# Nanobody substitutions against a Cytophagales phosphohistidine phosphatase

The nanobody covers a mixed surface on this phosphohistidine phosphatase: a loop near the N-terminus, a charged helical patch, a largely nonpolar helix face and a short strand with the loop leading into it. All structures here were computed, and each effect came from comparing predicted interfaces, with nothing measured experimentally.

Target sequence: MKTLYLMRHAKSSWSFDDLSDEQRPLNERGRTDAPRMGQALAERNIKLDLLLASTAVRSLTTAALVAKELEYQHDKIVVRPDIYHADPMTLLRVVRESPDEAQSVLLVGHNPGITELANLLSPSPLSEEMPTAAIVCLHFQVERWAEADTQNAEFYFFDCPRDSN

Starting nanobody: QVQLVESGGGLVQAGGSLRLSCAASGSISSLNIMGWYRQAPGKERELVAAITSSGGTLYADSVKGRFTISRDNAKNTVYLQMNSLKPEDTAVYYCNFEQFKIRGGYASVYFYWGKGTPVTVSS

Residues are numbered sequentially along each chain, not by an antibody scheme. In the starting model, CDR3 residues G105 and A107 formed backbone hydrogen bonds with target V79 and I77. Binder F100, V109 and F111 covered the nonpolar helix, and binder E98 formed a salt bridge with target R31. Each variant was built on, and compared with, the best design so far.

1. T57I+F111Y greatly reduced predicted binding. In CDR2, position 57 traded a faint contact with target D17 for an equally faint one with F16. In CDR3, phenylalanine 111 had rested against target A64 and L65, which tyrosine only grazed. New hydrogen bonds elsewhere, to target R31 and H74, did not compensate, and the pair was discarded.

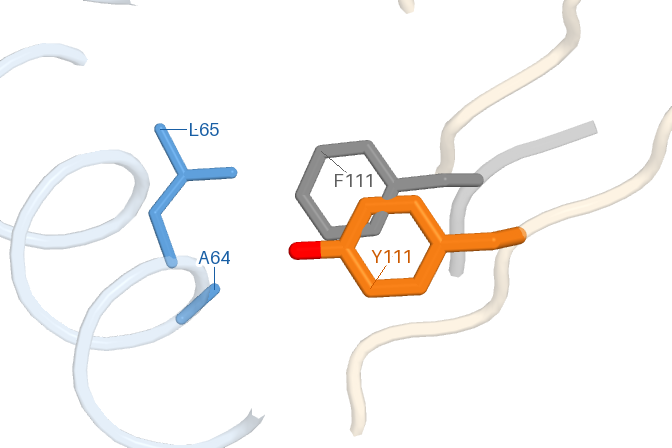
F111Y beside target A64 and L65, with the old side chain in gray, the new one in orange and target residues in blue. The close-ups each come from a single predicted structure, whose polar contacts are dashed; the text counts only contacts that most of the models share.

2. F111Y alone was predicted to weaken binding. The tyrosine kept contact with target A64 but lost L65. Its added hydroxyl probably suited this nonpolar patch poorly, since burying a polar group without a partner is costly. F111 stayed.

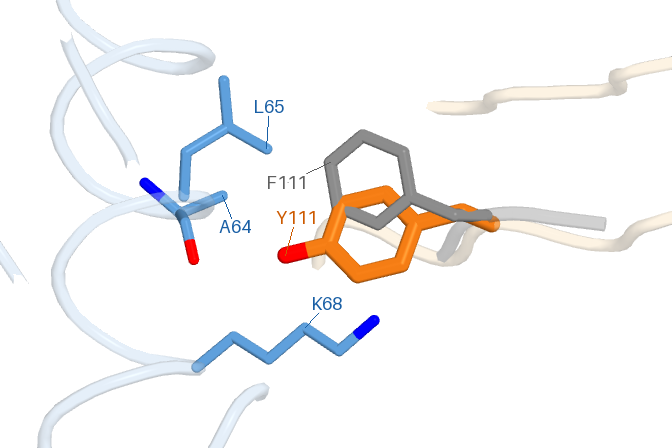
F111Y with target A64, L65 and K68.

3. G56A left predicted binding essentially unchanged. This CDR2 glycine had only brushed target L19, whereas alanine's methyl group settled against both F16 and L19. Binder S54 meanwhile lost its hydrogen bond to target Q23, which may have offset the gain. The starting design remained the best so far.

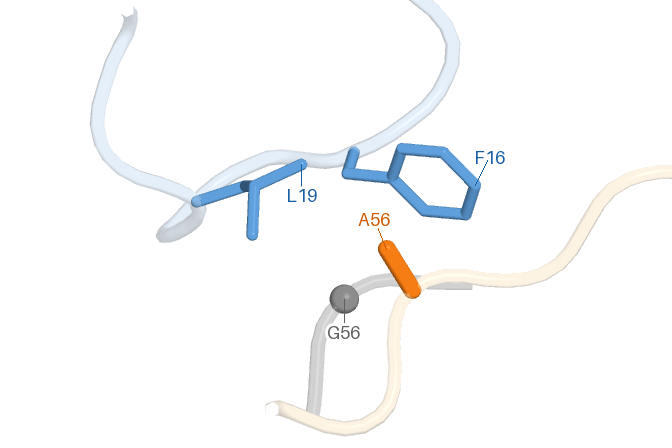
G56A with target F16 and L19.

4. I33Q+L58N outperformed the starting design in silico. CDR1 position 33 made only light contacts before and after. In CDR2, leucine 58 had leaned on target N27, while asparagine lay against S15 and F16. Binder A50 and T52 also gained contact with target F16, and framework Y37 formed a hydrogen bond to target E28, although the bond from binder S54 to target Q23 was lost. CDR2 seemed to fit the target loop more closely, but this variant could not apportion the credit. Both substitutions were carried forward.

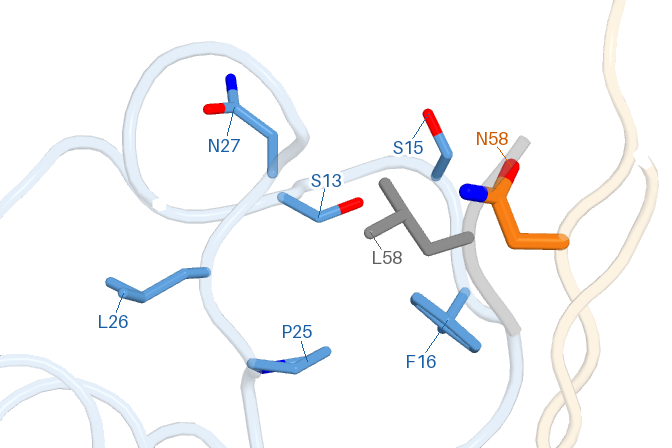
L58N with target S15, F16, N27 and their neighbors.

5. A107P+F111M sharply reduced predicted binding, and the model could not place the nanobody reliably. Binder A107 had shared a backbone hydrogen bond with target I77, and F111 had covered target T61, A64 and L65. Proline lacks an amide hydrogen and could have disrupted the strand pairing, while methionine removed a rigid aromatic ring. Either might have been responsible, and neither was kept.

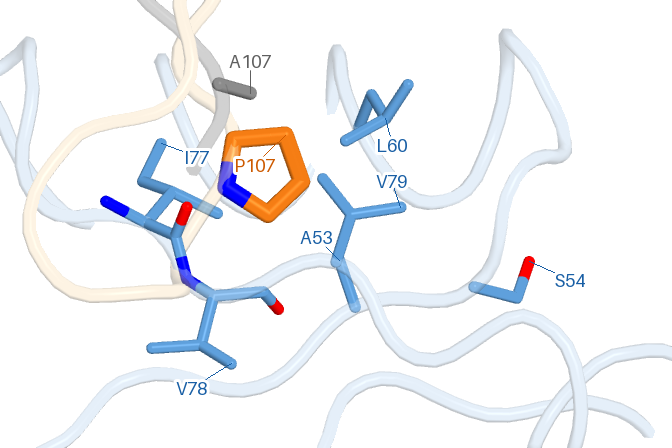
A107P, laid onto the earlier design's pose, with target L60, I77, V78 and V79.

6. S54K made no clear difference to predicted binding. The CDR2 serine had skimmed target D18 and L19, and the longer lysine reached target Q23. The position appeared tolerant, with little to gain from that extra contact, so serine stayed.

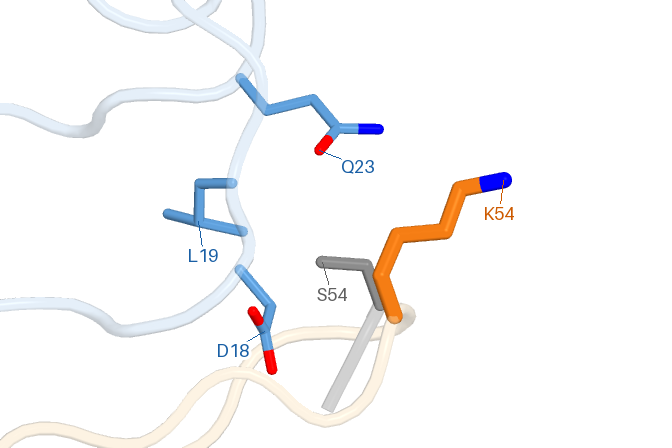
S54K with target D18, L19 and Q23.

7. Y106R+Y110R underperformed the best design so far in silico. CDR3 tyrosine 106 had lain across target K76 and V78, but arginine made only glancing contacts along that stretch. Arginine 110 preserved the tyrosine's hydrogen bond and close contact with target H74. The contacts suggested position 106, where a positive charge replaced a ring beside the target's lysine, though it was not tested alone. Both tyrosines were retained.

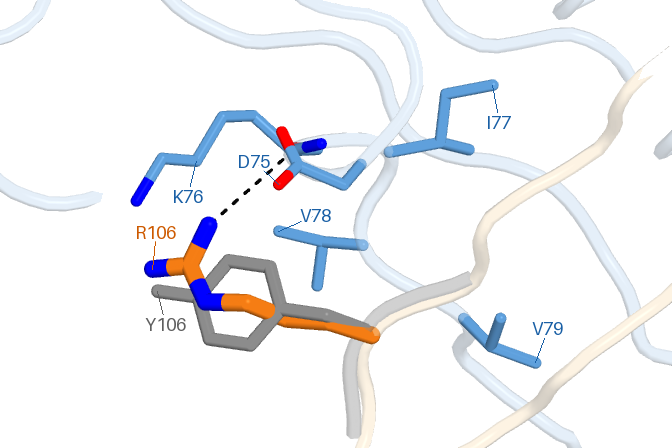
Y106R with target D75 through V79.

8. V109L was predicted to weaken binding. The CDR3 valine had sat against target A64, and leucine added T61, but binder F111 lost its own contact with A64. The larger side chain may have crowded its neighbor on the helix, and it was rejected.

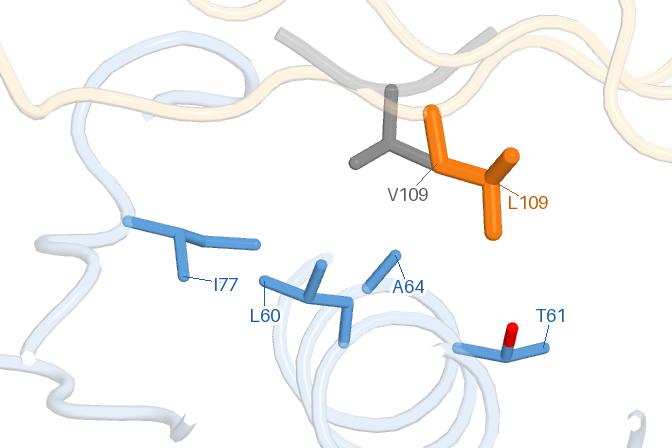
V109L with target L60, T61, A64 and I77.

9. With A50L+I102V, predicted binding was reduced. Leucine 50 in CDR2 kept alanine's contact with target F16 and added P25, while shortening CDR3 residue 102 removed light contacts with target L60 and V79. The hydrogen bond from binder Y37 to target E28 also disappeared. Excess bulk at one site or lost reach at the other could explain the result, and the pair was dropped.

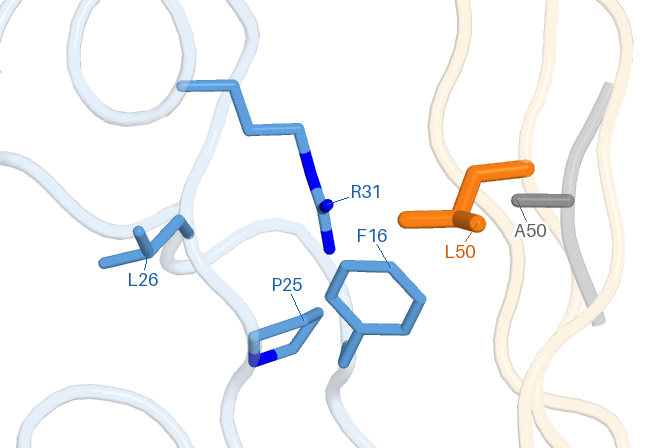
A50L with target F16, P25, L26 and R31.

10. F111Y, now on the I33Q+L58N background, was predicted to weaken binding substantially. Phenylalanine had spanned target T61, A64 and L65, whereas tyrosine held only L65. As in variant 2, the hydroxyl seemed to prevent the ring from seating fully, and F111 was kept.

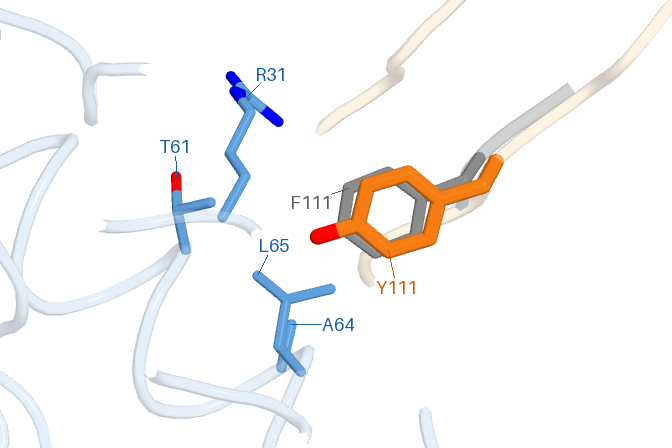
F111Y with target R31, T61, A64 and L65.

11. I51V left predicted binding about the same. The CDR2 isoleucine had only grazed target F16, and valine made no consistent target contact. This side chain probably contributed little to the interface, and the substitution was not adopted.

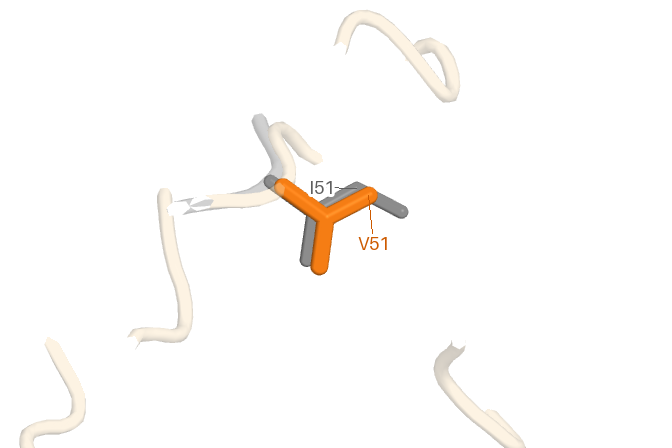
I51V, with no target residue close enough to be drawn.

12. G56A+Y110N was predicted to strengthen binding. Alanine 56 nestled against target F16 and L19, where glycine had only brushed F16 and D17. Asparagine 110 gave up the tyrosine's hydrogen bond to target H74 and retained just a faint contact, so that bond was evidently dispensable. G56A had been neutral on the starting background, so the gain could have come from Y110N, the remodeled CDR2 or the combination. Both substitutions entered the best design so far.

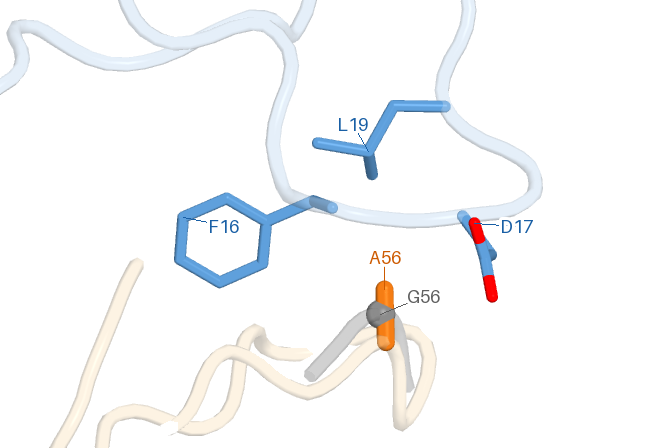
G56A with target F16, D17 and L19.

13. Y106G+F111E underperformed severely in silico and gave no dependable model of the complex. Glycine removed the ring that had covered target K76 and V78, and glutamate put a charge where phenylalanine had covered target T61, A64 and L65. Both changes plausibly did harm, but their shares could not be separated. Neither was kept.

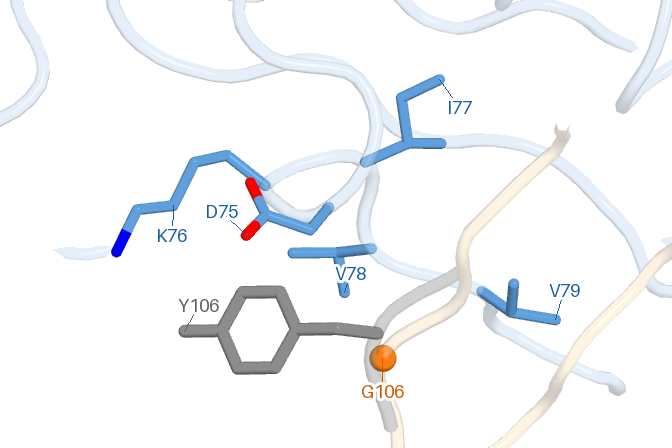
Y106G with target D75 through V79.

14. Q33I+N58I greatly reduced predicted binding. Position 33 again made only light contacts. Isoleucine 58 abandoned asparagine's place against target S15 and F16 and met P25 instead. Binder A50 lost target F16, and Y37 lost both its hydrogen bond and its packing with target E28. Much of what variant 4 had gained was undone, and the pair was discarded.

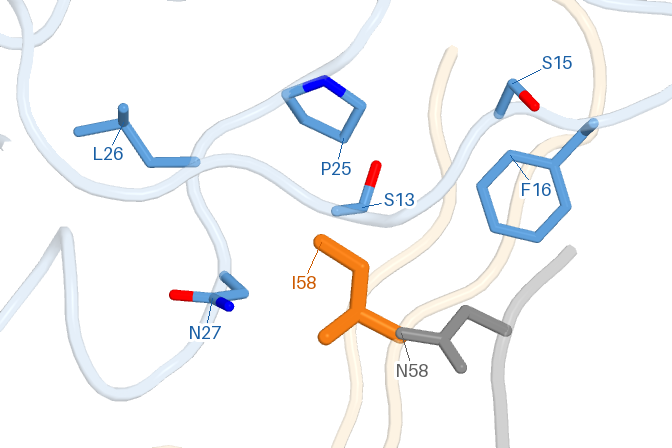
N58I with target S15, F16, P25 and their neighbors.

15. Q33I alone improved predicted binding. Glutamine had hovered near target F16, P25 and R31, whereas isoleucine fitted against P25, a suitable nonpolar partner. CDR3 contacts also shifted: binder S108 and V109 gained target H74 and L60, while F100 and F111 lost target T61 and A64, respectively. This reversion was carried forward. It also placed the damage in variant 14 on N58I and suggested that L58N had driven the gain in variant 4.

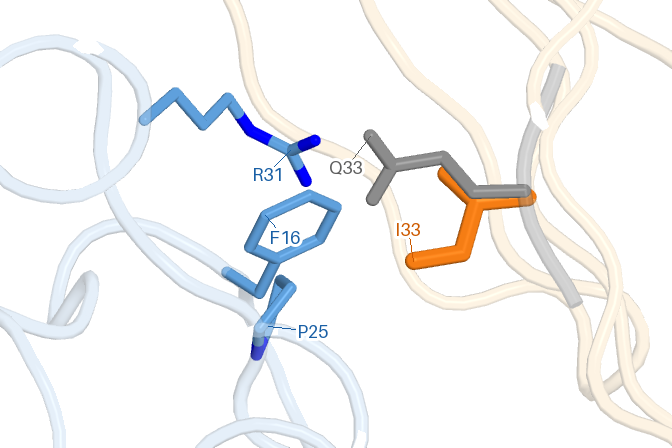
Q33I with target F16, P25 and R31.

16. E98D+N110Y was predicted to weaken binding markedly. The shorter aspartate in CDR3 kept the salt bridge to target R31, and tyrosine 110 restored the hydrogen bond and close contact with target H74. Binder F111 regained target A64, but Y37 lost its hydrogen bond to target E28 and S108 lost contact with target H74. These contacts did not readily explain so large a drop or single out either substitution. Both were rejected.

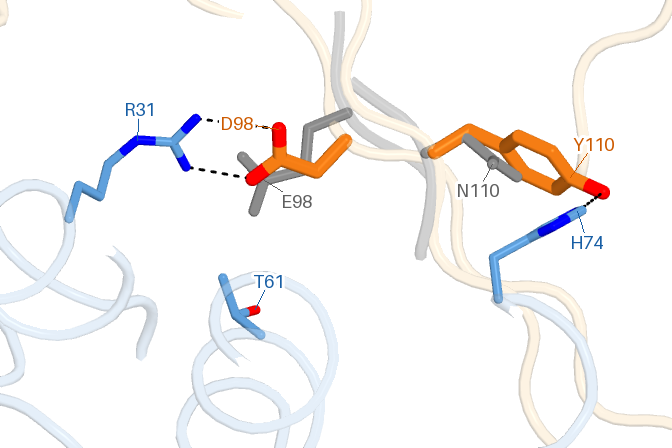
E98D+N110Y with target R31, T61 and H74.

The best design overall was variant 15, which differed from the start by G56A+L58N+Y110N. It had a confidently modeled interface and far outperformed the starting nanobody in silico.

Final nanobody: QVQLVESGGGLVQAGGSLRLSCAASGSISSLNIMGWYRQAPGKERELVAAITSSGATNYADSVKGRFTISRDNAKNTVYLQMNSLKPEDTAVYYCNFEQFKIRGGYASVNFYWGKGTPVTVSS

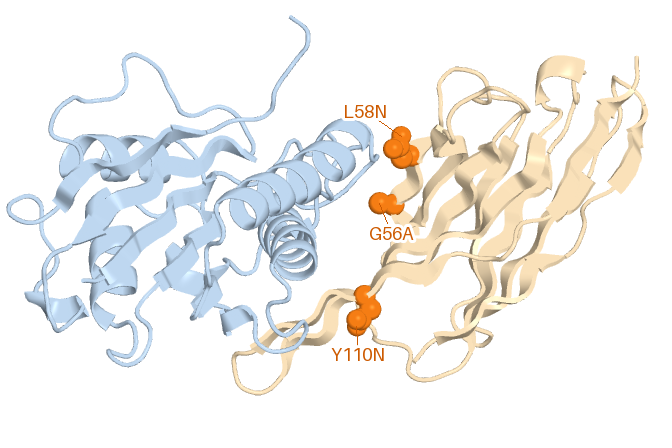
The final complex, with the target in pale blue, the nanobody in pale orange and side chains that differ from the start as orange spheres.

Against the target's S15 to L19 loop, the predictions favor compact binder side chains: A50, T52 and A56 around target F16, and especially asparagine at 58 over leucine or isoleucine. Target P25 suits a nonpolar partner such as binder I33. The best model meets the charged patch with binder Y37 hydrogen bonded to target E28 and binder E98 paired with target R31.

On the nonpolar helix, the predictions favor binder F100, V109 and F111, and disfavor extra bulk at 109 or a hydroxyl at 111. Along the target strand, they favor preserving the backbone bonds of binder G105 and A107 and the ring of Y106, although 106 and 107 were only changed alongside other positions. Asparagine serves at binder position 110 without a hydrogen bond to target H74, while the substitutions tried at 51 and 54 offer no predicted benefit.